# Side-chain swaps in a nanobody against a UPF0033 domain-containing protein

Target, a UPF0033 domain-containing protein from Sutterellaceae: MLDLRGMACPLPVLRTKKALAKKAAGDVVEVLTDDPHAVPDIRLFCEQSGHILVAQEMQADGKTTKHVVKHRP

Starting nanobody (both chains are numbered sequentially): QVQLVESGGSLVQPGGSLRLSCAASGRTSSIEAIGWFRQAPGKEREFVAAIILDIGLINYADSAKGRFTLSRDNTKNTVYLQMNSLKPDDTAVYYCAAFEDDESDSYSYDNAYWGQGTQVTVSS

Computed backbone of the complex, before any changes:
Amino acid sequence: MLDLRGMACPLPVLRTKKALAKKAAGDVVEVLTDDPHAVPDIRLFCEQSGHILVAQEMQADGKTTKHVVKHRP
Amino acid sequence: QVQLVESGGSLVQPGGSLRLSCAASGRTSSIEAIGWFRQAPGKEREFVAAIILDIGLINYADSAKGRFTLSRDNTKNTVYLQMNSLKPDDTAVYYCAAFEDDESDSYSYDNAYWGQGTQVTVSS
């Protein structure tokens, strides 16, 4: 679980990218963000990098999004 | 280390345009992202735009979308911010920042390299 709440652009993408660089193909990283712009930013990052965006789920507090990202094959 | 030099800041009228440059030098091979930030007097520094160099991903702040365009030269050591349709609210010192890939550290604004800034003033 990577907690990136309180961080704004470009940090959520950079930290997610670094966490995935330490993983193997098929590994999953879960990321928490509360910057609304992180949602489209992480989606675009996955599209361009080839990592699989499994889910983006708003959490119960109505502010936090959990991103589930699977390392590309 | 990495040195950043901003240039291109000027006094312009509302509706005008400016192109800012950020030239990076030194140990630039580990730079993963370069961004533009700004700080108006009495305000917090705010994000404007950034590029993640290896994948070419560009993110814009809502205040910049549609008016500002970030680009880079072929060497990727210099990034530009083309600012169109400038408004008085865009008045600020504009800073360039470089985010280095460090195996032991997480990215943060505190770990970034910052330039000295270039003044943009939009007034009639």
């Amino acid at each position: 679980m990577l907690d990136l709440r309180g961080m704004a652009c470009p940090l959520p993408v950079l930290r997610t990218k670094k966490a995935l660089a330490k993983k193997a193909a098929g590994d999953v990283v879960e990321v928490l963000t509360d910057d609304p712009h992180a949602v489209p930013d992480i989606r675009l990052f996955c599209e361009q990098s080839g990592h699989i965006l499994v889910a983006q789920e708003m959490q119960a507090d109505g502010k936090t999004t959990k991103h589930v990202v699977k390392h590309r094959p | 280390q990495v040195q950043l030099v901003e240039s291109g800041g000027s006094l312009v009228q509302p509706g005008g345009s400016l192109r800012l440059s950020c030239a990076a030098s030194g140990r630039t091979s580990s730079i993963e992202a370069i961004g533009w930030f700004r700080q108006a007097p009495g305000k917090e520094r705010e994000f404007v735009a950034a590029i993640i160099l290896d994948i070419g991903l560009i993110n814009y702040a809502d205040s910049a979308k549609g008016r500002f365009t970030l680009s880079r030269d072929n060497t990727k050591n210099t990034v530009y911010l083309q600012m169109n349709s400038l408004k008085p609210d865009d008045t600020a010192v504009y800073y360039c920042a470089a985010f280095e890939d460090d195996e032991s550290d997480s990215y943060s604004y505190d770990n970034a390299y910052w330039g000295q800034g270039t003044q943009v003033t939009v007034s009639s």

All structures and binding changes here are computed, not measured.

## Serine 106 to aspartate, aspartate 110 to glutamate

For these two CDR3 swaps, the predicted verdict is favorable, and the variant becomes the incumbent, the design to beat. Ser106 only grazes target Arg15, whereas aspartate packs against it and forms a salt bridge. Binder Asp105 also gains a backbone hydrogen bond to target Lys18. Position 110 makes no steady contact either way, so the charge pair is the likelier cause, though it is not isolated.

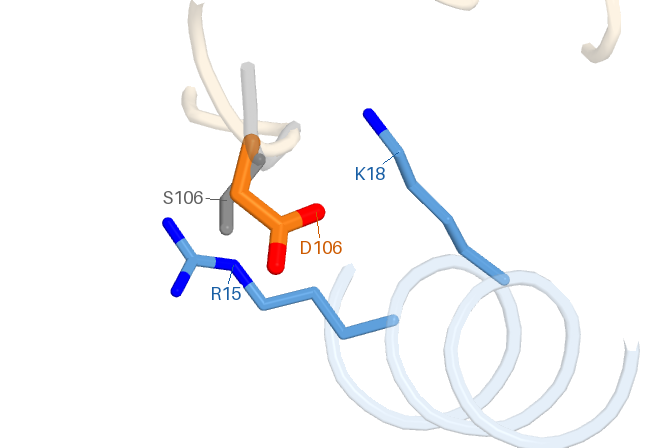
Serine 106 to aspartate near Arg15 and Lys18, with the old side chain gray, the new one orange and target residues blue. Each close-up shows one of several predicted models, with close polar atoms joined by dashes; only those that persist from model to model count as bonds in the text.

## Aspartate 54 to valine

This CDR2 swap is worth a look because it improves predicted binding, and it is kept. Asp54 forms a salt bridge with target Lys17; valine merely brushes Leu14, Lys17 and Gln48. Nearby contacts rearrange, with binder Phe47 reaching target His37. Perhaps this spot prefers a nonpolar group to a charge that is costly to desolvate.

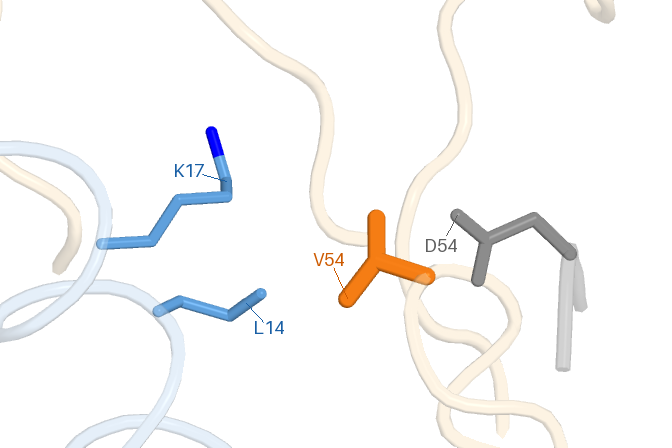
Aspartate 54 to valine near target Leu14 and Lys17, the old binder overlaid on the new pose.

## Tyrosine 109 to tryptophan

Set against the incumbent, this CDR3 variant is predicted to underperform. Tyr109 hydrogen-bonds to the target backbone at Ala8 and Cys9 and packs on Leu11. Tryptophan loses those bonds and hardly reaches Leu11, suggesting that the tyrosine hydroxyl anchors the loop.

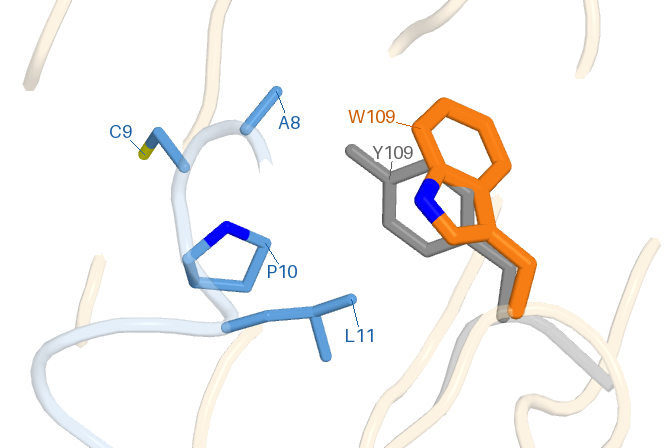
Tyrosine 109 to tryptophan beside target Ala8, Cys9, Pro10 and Leu11.

## Isoleucine 55 to tyrosine, phenylalanine 99 to methionine

With both swaps, the modelled interface binds far worse. Ile55 in CDR2 normally packs against target Asp41, Leu44 and Phe45, while Phe99 in CDR3 covers Pro10, Leu11 and Leu14. The variant cannot be placed reliably on the target, so its contacts are unknown and neither swap can be singled out.

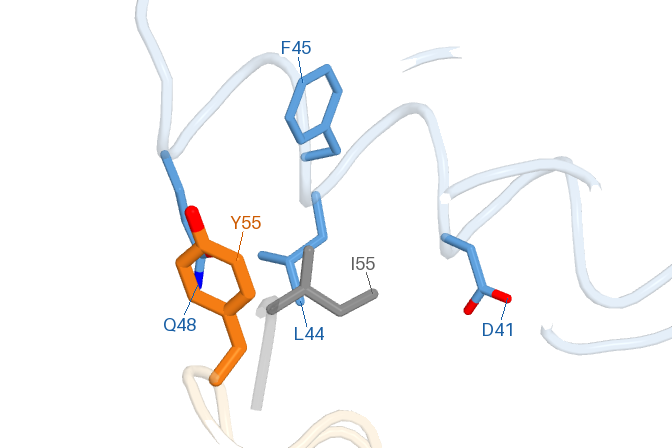
Isoleucine 55 to tyrosine, overlaid on the earlier pose, with target Asp41, Leu44, Phe45 and Gln48.

## Leucine 57 to glutamine, aspartate 101 to tyrosine

The computed verdict on this pair is favorable, making it the new incumbent. In CDR2, Gln57 keeps leucine's contact with target Leu44 but drops Asp41. In CDR3, Asp101 only skims target Lys17 and Lys18, whereas tyrosine packs on Lys18, and binder Glu103 adds a backbone hydrogen bond there. An aromatic ring can suit lysine's long aliphatic stem, but either swap could be responsible.

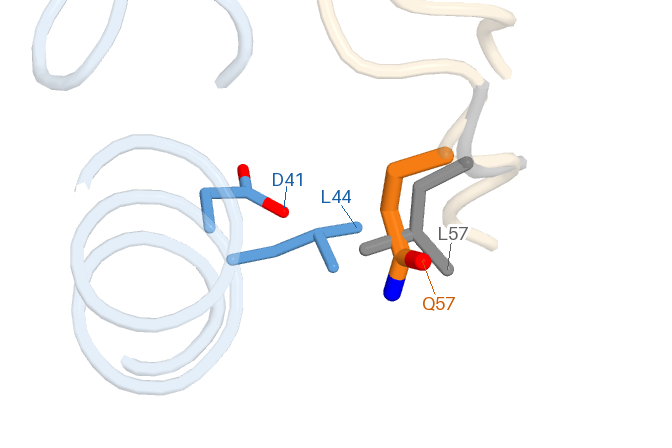
Leucine 57 to glutamine beside target Asp41 and Leu44.

## Valine 54 to aspartate, isoleucine 55 to valine

This pair merits attention because it sharply impairs predicted binding. Asp54 restores the salt bridge to target Lys17. Val55 touches target Phe45 and Ser49 but loses isoleucine's packing on Asp41 and Leu44 and its backbone hydrogen bond to Gln48. The recovered charge pair apparently cannot make up for that.

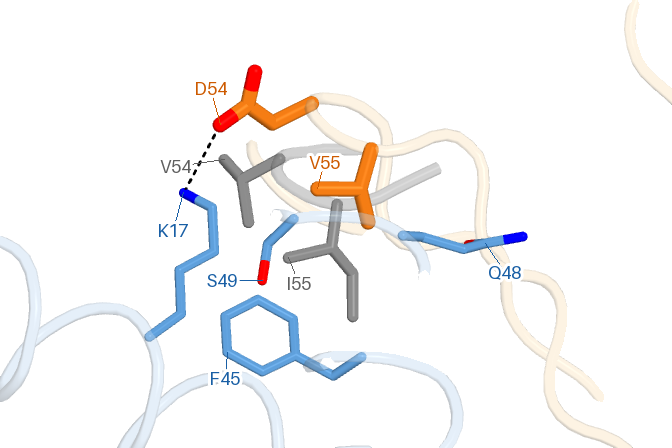
Valine 54 to aspartate and isoleucine 55 to valine near target Lys17, Phe45, Gln48 and Ser49, the old binder overlaid on the new pose.

## Isoleucine 55 to alanine

This variant is predicted to fall far short of the incumbent. Alanine gives up the packing on target Asp41, Leu44 and Phe45 and scarcely meets Gln48. Binder Ala33 and Ile52 also trade target Pro10 for Leu14, as though the nanobody shifts without isoleucine to brace it.

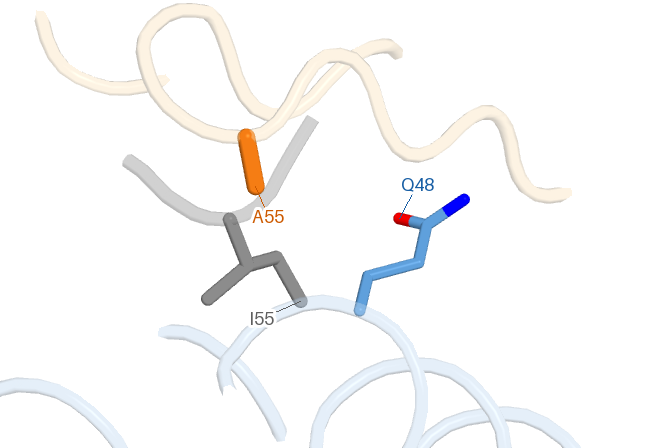
Isoleucine 55 to alanine near target Gln48, the old binder overlaid on the new pose.

## Valine 54 to tyrosine, aspartate 106 to glutamine

For this variant, the interface is expected to bind worse. Val54 now rests on target Lys17, and tyrosine extends that contact to Phe45, Gln48 and Ser49. Neutral Gln106, however, loses the salt bridge to target Arg15. That loss may outweigh the added packing, or the ring may itself fit poorly.

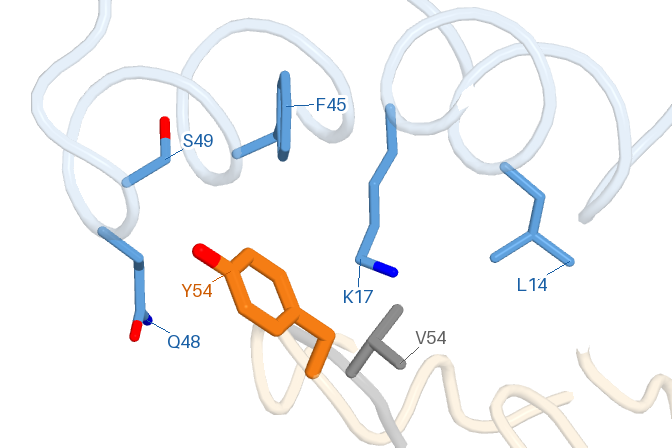
Valine 54 to tyrosine among target Leu14, Lys17, Phe45, Gln48 and Ser49.

## Valine 54 to alanine

Here the predicted verdict is unfavorable. Alanine hardly reaches target Lys17, and no other contact changes. Valine's earlier advantage therefore probably involves its branched bulk as well as the removal of a charge.

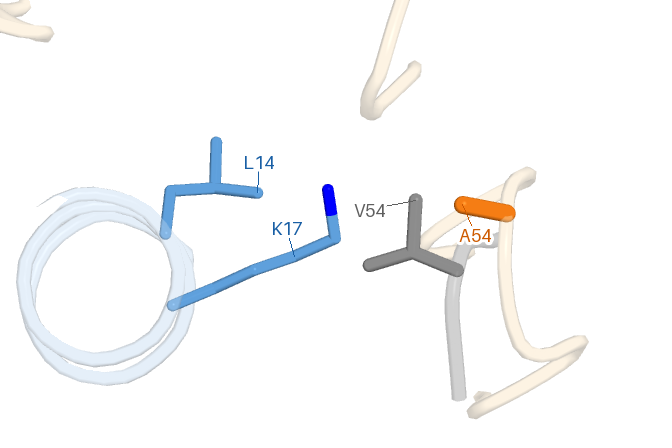
Valine 54 to alanine near target Leu14 and Lys17.

## Serine 104 to threonine

This CDR3 swap is of interest because it leaves predicted binding about the same, so the incumbent stays. Both residues only brush target Lys18, leaving little for an extra methyl to do. Binder Glu103 loses its backbone hydrogen bond to Lys18 at no evident cost.

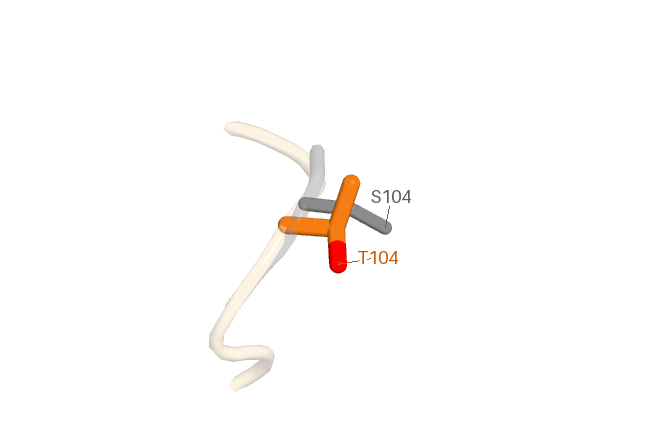
Serine 104 to threonine, with no target residue near enough to draw.

## Isoleucine 52 to valine, aspartate 106 to asparagine

Against the incumbent, this pair is modelled as much weaker. Ile52 in CDR2 packs on target Pro10 and Val13, which the shorter valine only grazes. Asn106 still lies against target Arg15 but cannot form the salt bridge. Either loss, or both, could explain the drop.

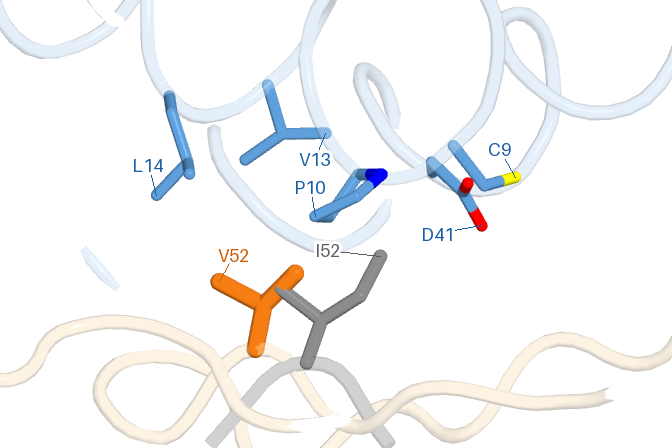
Isoleucine 52 to valine near target Cys9, Pro10, Val13, Leu14 and Asp41.

## Asparagine 59 to serine, serine 108 to tyrosine

With these swaps, the computed interface binds far worse. In CDR2, Ser59 keeps asparagine's hydrogen bond to target Asp41 but loses its packing on Cys9 and His37. In CDR3, Tyr108 packs on target Arg15, which serine only skims. The lost packing is a plausible cause, though the new ring could also disturb its loop.

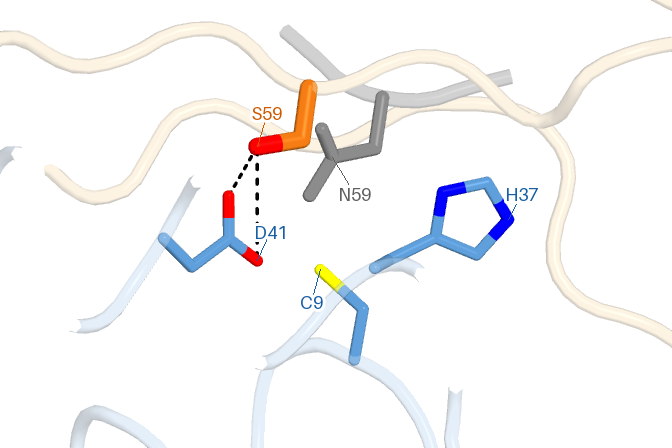
Asparagine 59 to serine beside target Cys9, His37 and Asp41.

## Isoleucine 55 to valine, aspartate 105 to alanine

The predicted verdict on this pair is strongly unfavorable. Ala105 retains aspartate's backbone hydrogen bond to target Lys18. Val55 loses isoleucine's packing and only brushes target Phe45, Gln48 and Ser49, while binder Phe47 and Asn59 leave target His37. Suspicion falls mainly on position 55.

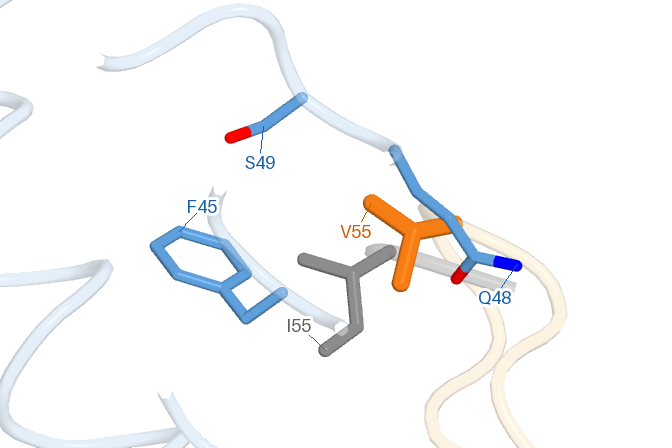
Isoleucine 55 to valine near target Phe45, Gln48 and Ser49, the old binder overlaid on the new pose.

## Aspartate 102 to glycine, aspartate 106 to histidine

This CDR3 pair deserves a look because it weakens predicted binding. Gly102 preserves the backbone hydrogen bond to target Lys18, but His106 has no steady contact in place of the salt bridge to Arg15. Every variant that removes Asp106 fares worse, though each carries a second swap; here glycine might also loosen the loop.

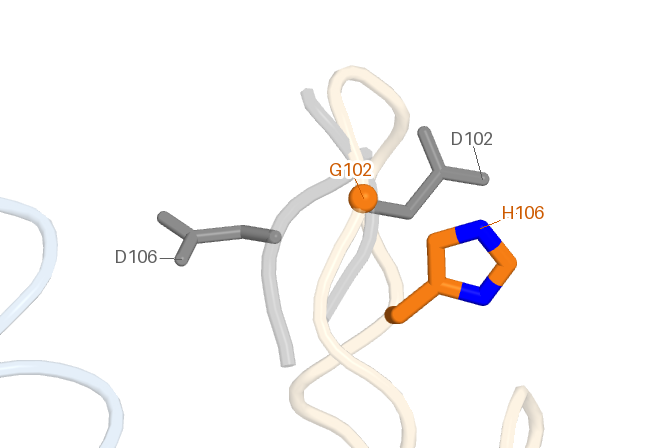
Aspartate 102 to glycine and aspartate 106 to histidine, the old binder overlaid on the new pose, with no target residue near enough to draw.

## Isoleucine 55 to valine

On its own, this swap is predicted to trail the incumbent by a wide margin. Valine loses target Asp41, Leu44 and Phe45, just grazing Gln48, and binder contacts with target Pro10 and His37 slip again. Removing one carbon is enough, and could account for both earlier Val55 results.

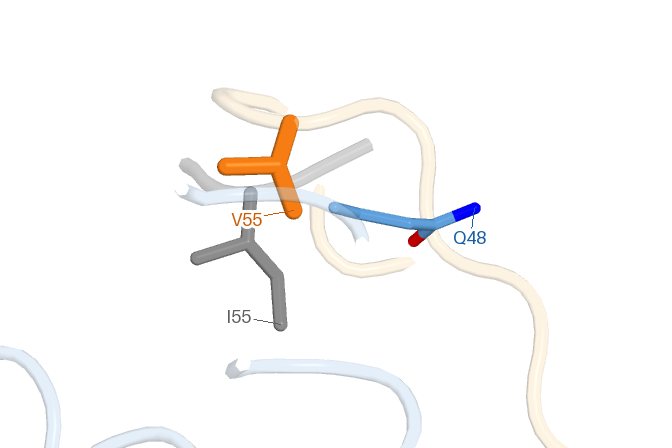
Isoleucine 55 to valine near target Gln48, the old binder overlaid on the new pose.

## Phenylalanine 99 to alanine

For this variant, the modelled interface binds much worse. The ring packs on target Pro10 and Leu11, whereas alanine manages only a glancing contact with Leu14. The swap probably leaves a gap over this hydrophobic patch.

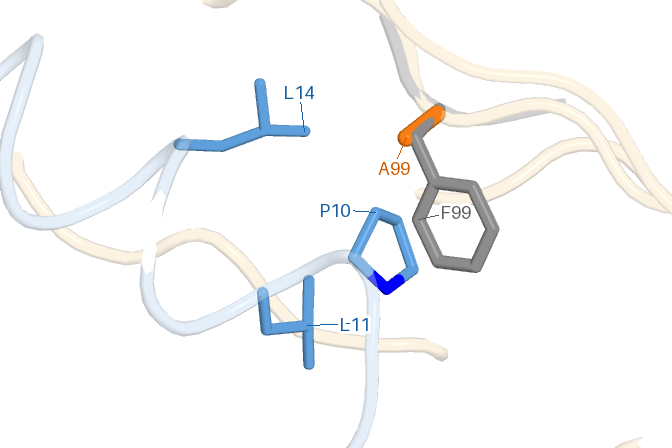
Phenylalanine 99 to alanine near target Pro10, Leu11 and Leu14.

## Alanine 33 to proline, isoleucine 52 to tyrosine

The computed verdict here is strongly unfavorable. Pro33 in CDR1 and Tyr52 keep their predecessors' contacts and add target Leu14, and the tyrosine hydrogen-bonds to the backbone of target Pro10. Yet binder Ile55 loses target Asp41 and Leu44, and binder Phe47 loses His37. The added bulk may push the nanobody off better contacts, though the two swaps cannot be separated.

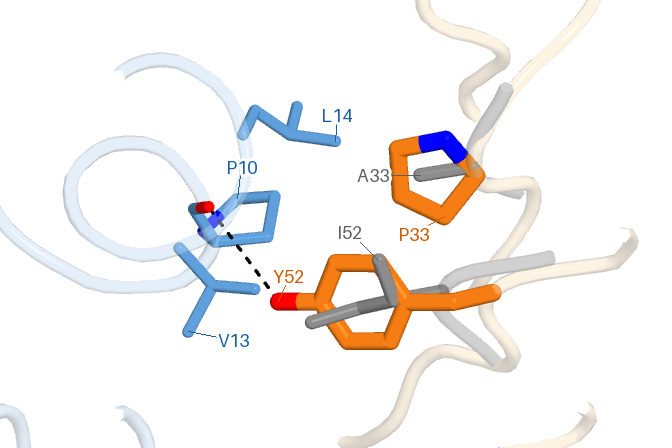
Alanine 33 to proline and isoleucine 52 to tyrosine near target Pro10, Val13 and Leu14, the old binder overlaid on the new pose.

## What this target wants from a binder

The best design carries Val54, Gln57, Tyr101, Asp106 and Glu110. Its interface is modelled with confidence, and it is predicted to bind far better than the start.

Final sequence: QVQLVESGGSLVQPGGSLRLSCAASGRTSSIEAIGWFRQAPGKEREFVAAIILVIGQINYADSAKGRFTLSRDNTKNTVYLQMNSLKPDDTAVYYCAAFEYDESDDYSYENAYWGQGTQVTVSS

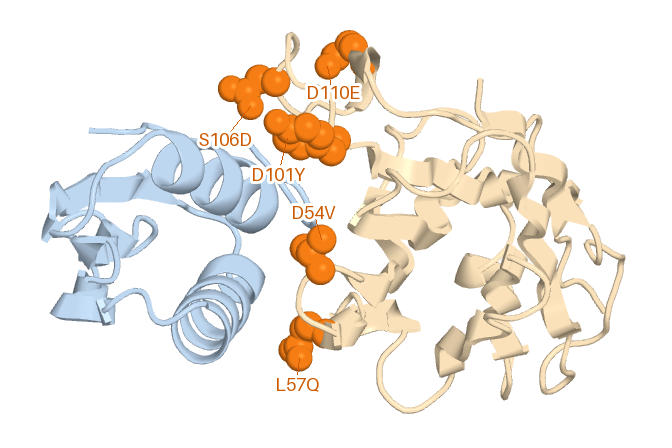
The final complex, with the target pale blue, the binder pale orange and the changed side chains as orange spheres.

The predictions favor closely fitted nonpolar side chains at two sites: binder Ile55 against target Asp41, Leu44 and Phe45, and binder Phe99 over target Pro10 and Leu11. They also favor valine at binder position 54 against target Lys17, and tyrosine at 109, bonded to the target's Cys9 backbone.

Paired swaps give less certain support to binder Ile52 on target Pro10 and Val13, and to Asn59 beside target Cys9, His37 and Asp41. The same goes for a negative charge at 106 facing target Arg15 and an aromatic ring at 101 on target Lys18. Position 104 tolerates threonine.

The models argue against shrinking binder positions 54, 55 or 99, putting tryptophan at 109, or restoring aspartate at 54. An extra salt bridge or a larger ring is no guarantee of better predicted binding, especially when existing packing is lost.